Substitutions in an antibody against a GYD domain-containing protein

The binder covers a patch of a bacterial GYD domain-containing protein formed by one face of a helix and a nearby strand. It is an antibody Fv with a heavy chain (HC) and a light chain (LC), each numbered sequentially. All structures and outcomes here are a structural model's predictions, unverified by experiment.

Target sequence: MANYVVLMKMTPEGAKNLKDAPKRLAKYNEILAAEGAKITAAYATLGQYDFVAVIEGPEDFAKVAKCSAAISMLGALSTQTMPAMPVTDFFKVVAEI

Starting binder: VH: EVKLDETGGGLVQPGRPMKLSCVASGFLAGLYYQNWVRQSPEKGLEWVAQIDHIGDDGETYYSDSVKGRFTISRDDSKSSVYLQMNNLRAEDMGIYYCTSMNPYGAYWGQGTLVTVSA VL: DVVMTQTPLSLPVSLGDQASISCRSSQSLLDDDGYNLLHWYLQKPGQSPKLLIYKATNRASGVPDRFSGSGSGTDFTLKISRVEAEDLGVYFCSQYLNIPYTFGGGTKLEIK

Backbone model:
């Protein structure tokens, strides 16, 4: 299991239908769950990105790609997915250098 | 880590009210169907109530044995689910579990004991 | 209401044995997409139920591959290929197709 930080921008379609966002988010959660992933935190943001989420999921690249593609195909979000770790785990990695 | 933490159980006299709370952490509980399920030696596991996830307008459903007496609600800003239990009866006694479900999984808390005794 | 019937009620085994638990529903559990909305749980002594199998055949995260679910419609089976001490407890099936959601009466897996 690994962590991912996902940055999201609304497409024009997503912005026009923003009142559907709760239904879309529930659908995204189901797409993730089908591949063994879950949303652990999510925020609406102001600025360059519109949403940010933290996801816990498998390290399998094919599963990550499938989730990213399936969510993008729904047409409301453009996503950038970043593999991540807890900052305290990063400190342990640095200590071994 | 996923955690559901029920509180509010205890001893209550027949006919009196009690409110249970469930706090979720490690996941966004509002994206799940949120339920209360109770367990007793006589009846085993028995579903009590559901509140739909945020995408389905938050509709509520109740077992026939509790309709009109129990109310499920939630506060997504506090990651919490509640069960208001009015006019408690002896047959309501048991361990109450908070659950969060979707088509691919179910999370359960450790339960809170409700004892109904004169 | 959908009635869930489990057999056996008690299943004594030796460690390393295979175990098989049956669950029968009073109505088909197939949804419109062809999935069987039946779940299997294990409740160990002093603990809450934990999900083992979702949609009749799919192992939940972290569940060992010695657990397998099968069946469709109204007849479902949970198999344990090689019972370990940590598998002891009460197994429940449950349907989530129709409200009210309903549970089997449980099968106690115990050492003989």
């Amino acid at each position: 299991m690994a962590n991912y930080v996902v940055l999201m921008k609304m497409t024009p379609e997503g912005a026009k239908n923003l009142k559907d966002a709760p239904k879309r988010l529930a659908k995204y959660n189901e797409i993730l769950a089908a591949e063994g992933a879950k949303i652990t935190a999510a925020y609406a943001t102001l600025g360059q990105y519109d949403f940010v989420a933290v996801i816990e999921g498998p390290e399998d690249f094919a599963k990550v790609a499938k989730c990213s593609a399936a969510i993008s195909m729904l047409g409301a979000l453009s996503t950038q997915t970043m593999p991540a770790m807890p900052v305290t785990d990063f400190f342990k990695v640095v200590a071994e250098i | 880590e996923v955690k559901l933490d029920e509180t509010g159980g205890g001893l209550v006299q027949p006919g009196r009210p009690m409110k249970l709370s469930c706090v979720a952490s490690g996941f966004l509980a509002g994206l799940y169907y949120q339920n209360w399920v109770r367990q007793s030696p006589e009846k085993g596991l028995e579903w009590v109530a559901q509140i739909d996830h945020i995408g389905d307008d938050g509709e509520t459903y109740y077992s026939d044995s509790v309709k009109g007496r129990f109310t499920i609600s939630r506060d997504d800003s506090k990651s919490s689910v509640y069960l208001q239990m009015n006019n408690l009866r002896a047959e309501d006694m048991g361990i109450y579990y908070c659950t969060s479900m979707n088509p691919y999984g179910a999370y359960w808390g450790q339960g809170t004991l409700v004892t109904v005794s004169a | 209401d959908v009635v869930m019937t489990q057999t056996p009620l008690s299943l004594p085994v030796s460690l390393g044995d295979q175990a098989s638990i049956s669950c029968r529903s009073s109505q088909s559990l197939l949804d419109d997409d062809g999935y069987n909305l039946l779940h299997w749980y294990l409740q160990k002594p002093g603990q809450s139920p934990k999900l083992l199998i979702y949609k009749a055949t799919n192992r939940a995260s972290g569940v060992p591959d010695r657990f397998s679910g099968s069946g469709s419609g109204t007849d479902f089976t949970l198999k344990i290929s090689r019972v370990e001490a940590e598998d002891l407890g009460v197994y429940f099936c449950s349907q989530y197709l129709n409200i009210p959601y309903t549970f089997g009466g449980g099968t106690k897996l115990e050492i003989k």

At the outset, HC CDR-H1 spans target helix residues L25 and N29 and strand residues I39, T40 and A41. CDR-H2 meets target K23 and A26, CDR-H3 meets target E30, A33 and A34, and framework residue HC V2 rests against target K38. Each candidate is made from, and compared with, the best design so far.

1. Problem: HC N102, in CDR-H3, grazes target N29 and A33. Is HC N102F predicted to outperform the starting design at binding? Solution: No, it underperforms by a wide margin. The model cannot place this candidate reliably on the target. An aromatic ring may be too bulky for the space beside the helix.

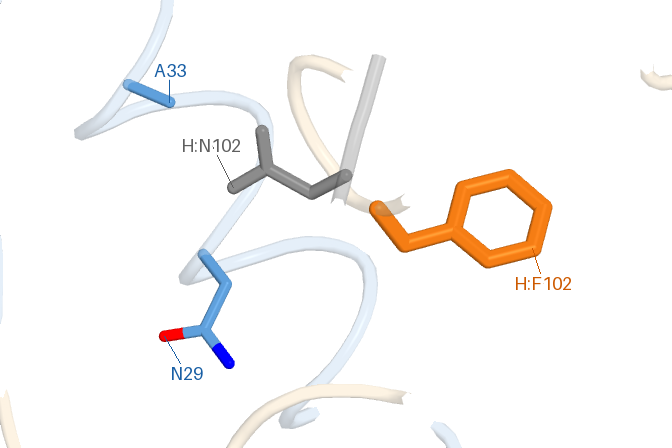
HC N102F is shown near target N29 and A33, with the old side chain gray, the new one orange and target residues blue. These views use one predicted model apiece and draw its polar contacts as dashes; some don't hold up in repeat predictions, and the text doesn't count them.

2. Problem: HC Y107, in CDR-H3, lightly touches target K38. Label HC Y107N as a gain, loss or neutral for predicted binding. Solution: A large loss, with no dependable binding pose. So light a contact hardly explains this; the ring may instead support the antibody's own loop.

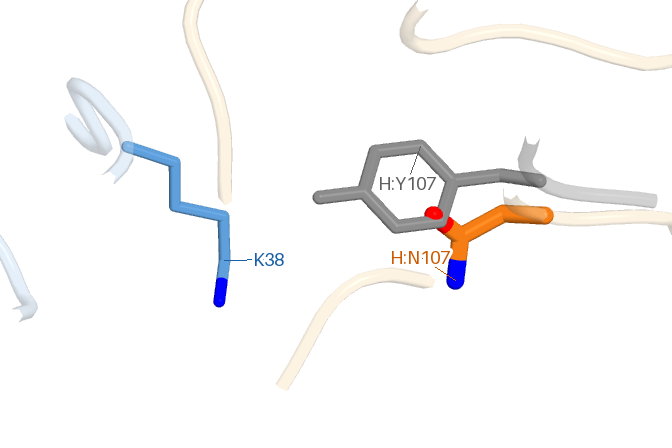
HC Y107N is laid onto the earlier design's pose near target K38.

3. Problem: HC Y107F removes only the hydroxyl from that same tyrosine beside target K38. How does modelled binding shift, if at all? Solution: It doesn't shift appreciably, and tyrosine stays. Phenylalanine makes no lasting target contact. Taken with candidate 2, this suggests that the ring matters and the hydroxyl is dispensable.

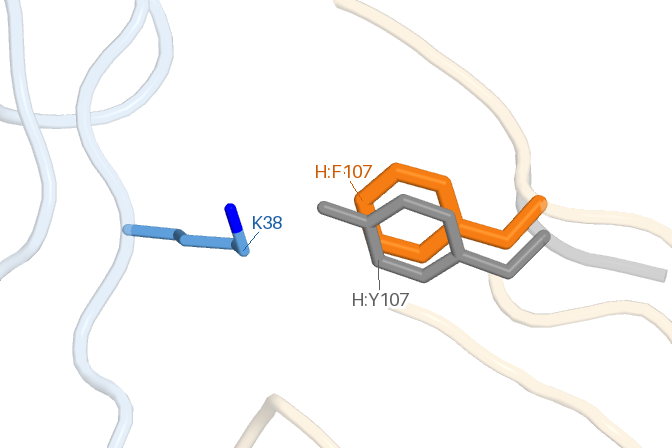
HC Y107F is shown near target K38.

4. Problem: HC L28, in CDR-H1, lies against target I39, T40 and A41 and forms a backbone-to-backbone hydrogen bond with I39. Is HC L28K expected to bind better than the best design so far? Solution: No, far worse, and its placement becomes uncertain. Charged lysine probably makes a poor replacement for leucine on this largely nonpolar stretch of strand.

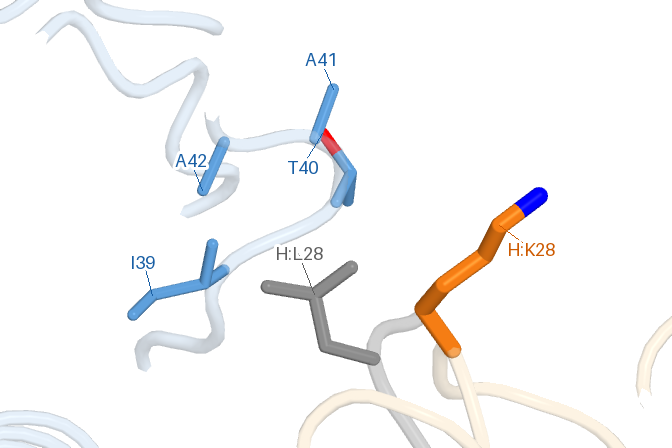
HC L28K is shown with target I39, T40, A41 and A42.

5. Problem: HC F27 (CDR-H1) brushes target K38, I39 and T40, HC I54 (CDR-H2) brushes target P22 and L25, and HC P103 (CDR-H3) sits against target E30. Are HC F27T, I54W and P103N together a predicted gain, loss or neutral? Solution: A large loss, with no trustworthy pose. Removing a ring, adding bulk or loosening a loop could each contribute, but their effects cannot be separated.

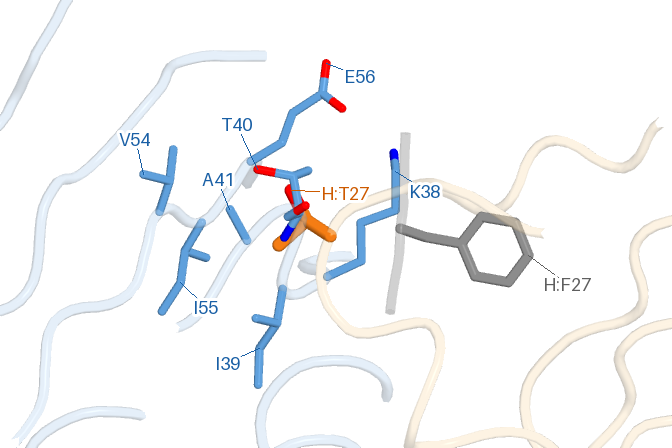
HC F27T is laid onto the earlier design's pose with target K38, I39, T40, A41, V54, I55 and E56.

6. Problem: HC G30, in CDR-H1, has no lasting contact with the target. Which way, if any, does HC G30F move predicted binding? Solution: Upward, and this becomes the best design so far. The new ring just reaches target L25. It may add nonpolar cover, or replacing glycine may steady the loop; the slight contact alone is a thin explanation.

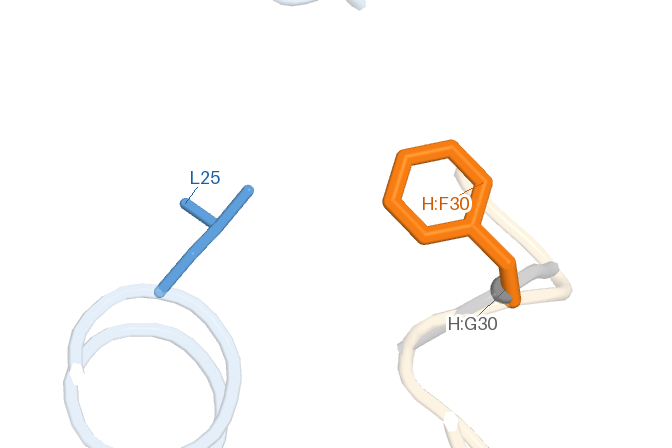
HC G30F is shown near target L25.

7. Problem: HC P103 rests against target E30. Does HC P103M outperform the best design so far in predicted binding? Solution: No, they perform alike, and proline stays. Methionine does not hold the contact with target E30, which suggests that proline's packing there contributes little.

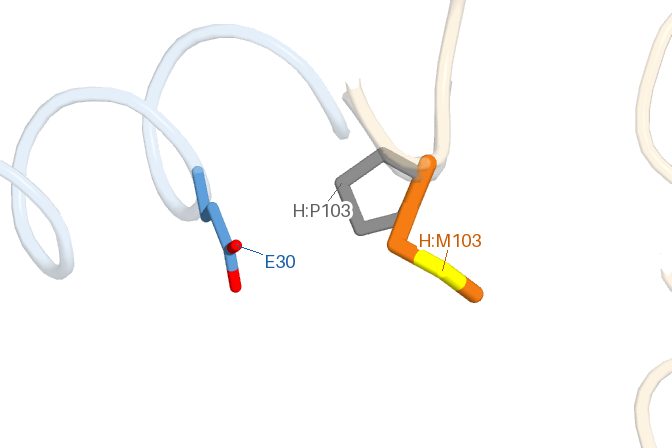
HC P103M is shown near target E30.

8. Problem: HC P103S replaces the same proline against target E30 with serine. Is this a gain, loss or neutral for computed binding? Solution: A gain, and it is carried forward. Serine hydrogen-bonds to target E30 through both backbone and side chain. Proline has no backbone NH to donate and methionine has no hydroxyl, so a small donor probably suits this glutamate better than either.

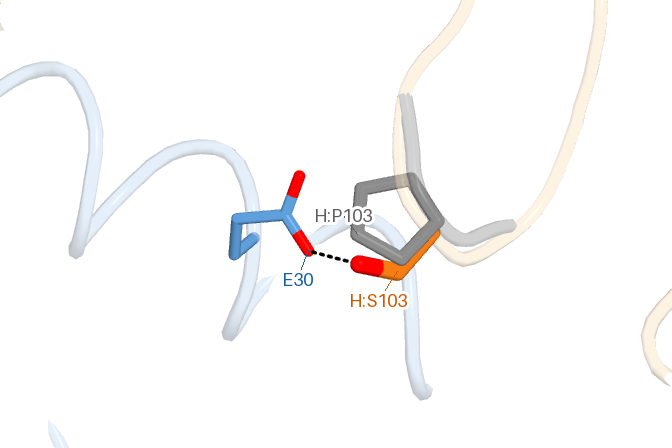
HC P103S is shown with target E30.

9. Problem: In the best design so far, HC L28 still covers target I39, T40 and A41. How does expected binding shift with HC L28S? Solution: Sharply downward. Serine touches target I39 and hydrogen-bonds to its backbone through both main chain and hydroxyl, but leaves T40 and A41 uncovered. Elsewhere, HC F30 settles against target L25 and HC H53 loses target A26. The hydrogen bonds apparently cannot replace leucine's nonpolar bulk.

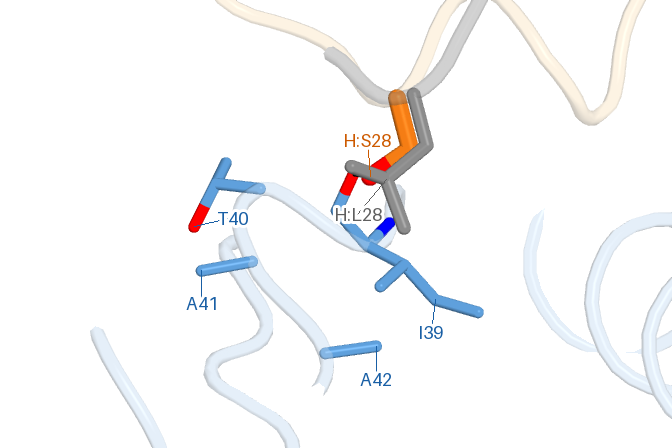
HC L28S is shown with target I39, T40, A41 and A42.

10. Problem: HC L28H puts a polar ring in place of the leucine on target I39, T40 and A41. Is it predicted to outperform the best design so far? Solution: No, it falls far behind. Histidine keeps target I39 and A41 and hydrogen-bonds to the backbone of A42, but loses T40, while HC N102 gains contact with target E30. Lysine, serine and histidine all fare badly, so this site likely needs leucine's hydrophobicity and shape.

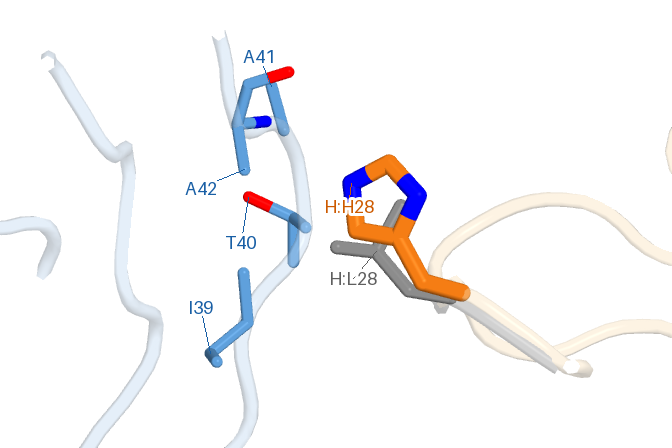
HC L28H is shown with target I39, T40, A41 and A42.

11. Problem: HC D52 (CDR-H2) and HC G105 (CDR-H3) make no steady target contact, while HC H53 (CDR-H2) lies against target A26. Label the combination of HC D52A, H53N and G105E as a predicted gain, loss or neutral. Solution: A gain, and all three are carried forward. HC A52 remains out of contact, HC N53 only skims target A26, and HC E105 leans on target A33. The added helix contact or the removal of the aspartate's charge may help, but no single substitution can take the credit.

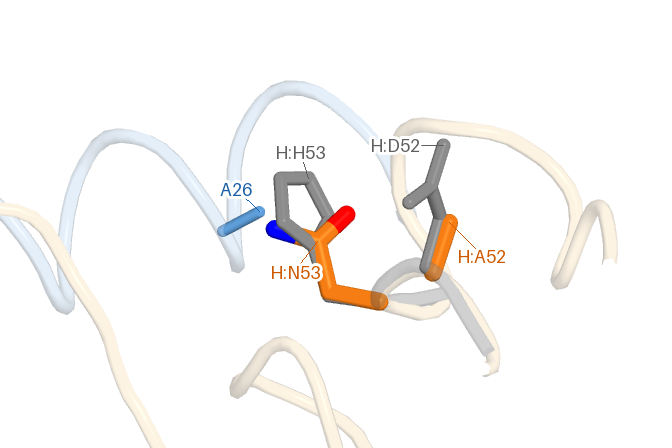
HC H53N and D52A are shown near target A26.

12. Problem: HC N53 skims target A26, and HC N53H restores the original histidine. Does modelled binding shift? Solution: Not appreciably, so asparagine stays. Histidine regains the fuller contact with target A26 to no evident benefit. The gain in candidate 11 therefore probably comes from HC D52A, G105E or both.

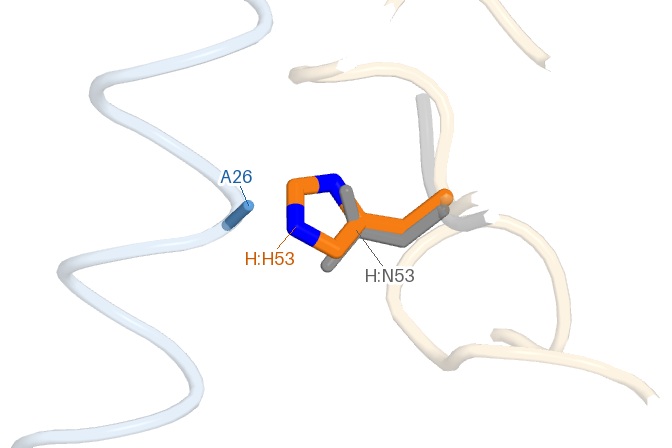
HC N53H is shown with target A26.

13. Problem: HC N102 now sits against target E30. Is HC N102Y expected to outperform the best design so far at binding? Solution: No, it does much worse. Tyrosine keeps the contact with target E30 and hydrogen-bonds to the backbone of target A26, and HC L31 picks up target I39. However, HC S103 loses its backbone hydrogen bond to target E30. As with phenylalanine in candidate 1, a large ring seems to disturb how CDR-H3 sits on the helix.

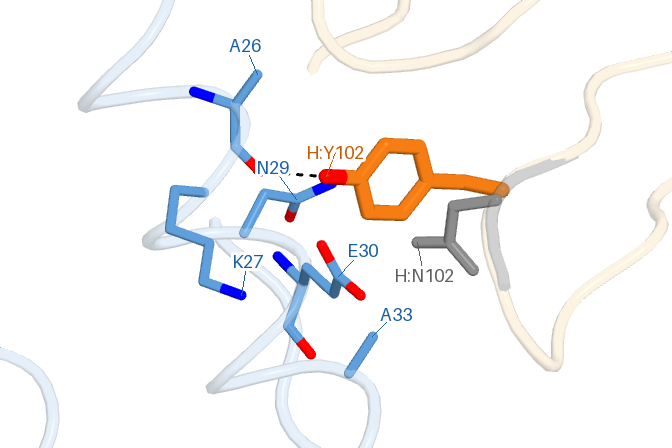
HC N102Y is shown with target A26, K27, N29, E30 and A33.

14. Problem: LC I99, in CDR-L3, has no persistent target contact. Is LC I99L a gain, loss or neutral for predicted binding? Solution: Neutral, and isoleucine stays. Leucine also remains clear of the target, so this conservative exchange probably leaves the interface unchanged.

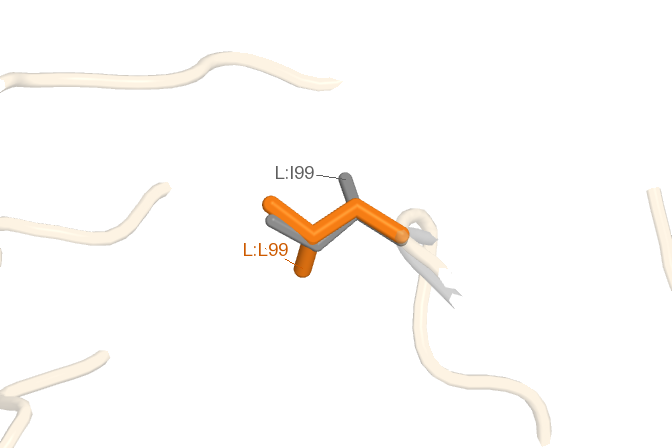
LC I99L is shown, with no target residue close enough to be drawn.

15. Problem: In CDR-H1, HC G26 grazes target K38 and T40, HC L31 lies against target L25 and N29, and HC Y32 against target N29. How does computed binding shift with HC G26K, L31P and Y32H together? Solution: Steeply downward, and the model finds no convincing pose. Lysine may repel target K38, proline may distort the loop, and histidine may cover target N29 less well. Any of these could be responsible.

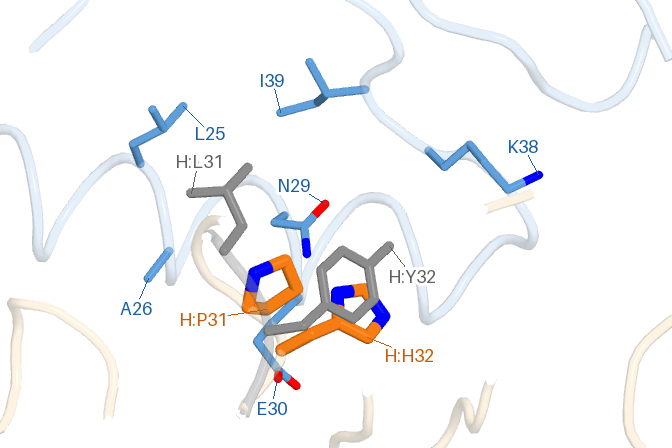
HC L31P and Y32H are laid onto the earlier design's pose with target L25, A26, N29, E30, K38 and I39.

The best design overall is candidate 11, which carries HC G30F, D52A, H53N, P103S and G105E. It is predicted to bind far better than the starting design, with a confidently modelled interface.

Final binder: VH: EVKLDETGGGLVQPGRPMKLSCVASGFLAFLYYQNWVRQSPEKGLEWVAQIANIGDDGETYYSDSVKGRFTISRDDSKSSVYLQMNNLRAEDMGIYYCTSMNSYEAYWGQGTLVTVSA VL: DVVMTQTPLSLPVSLGDQASISCRSSQSLLDDDGYNLLHWYLQKPGQSPKLLIYKATNRASGVPDRFSGSGSGTDFTLKISRVEAEDLGVYFCSQYLNIPYTFGGGTKLEIK

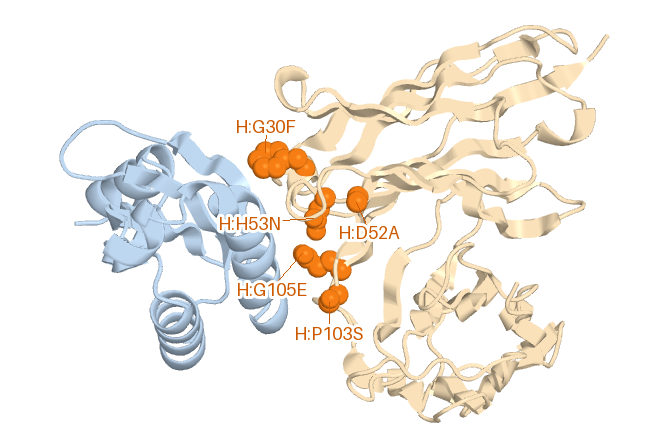
The final complex is shown with the target pale blue, the binder pale orange and the side chains that differ from the start as orange spheres.

The predictions favor an interface carried by the HC. On the strand, they favor leucine at HC 28, covering target I39, T40 and A41 and pairing with the I39 backbone, with HC V2 beside target K38. On the helix, they favor phenylalanine over glycine at HC 30, a compact residue such as asparagine at HC 102, and a small hydrogen-bond donor, serine, at HC 103 facing target E30. HC 107 appears to need an aromatic ring, while HC 53 accepts either asparagine or histidine. HC A52 and E105, the latter against target A33, are supported only jointly.

Other contacts in the final model are not tested individually. HC L31 covers target L25 and N29, HC Y32 also meets N29, HC Y104 covers target A33 and A34, and HC I54 rests on target P22. Target K23 hydrogen-bonds to the HC G55 backbone and forms a salt bridge with HC D56.

The predictions argue against polar or charged residues at HC 28, aromatic rings at HC 102, loss of the ring at HC 107, and the combined substitutions of candidates 5 and 15. A new hydrogen bond appears to be a poor trade when it costs nonpolar cover on the strand or loosens the hold on target E30.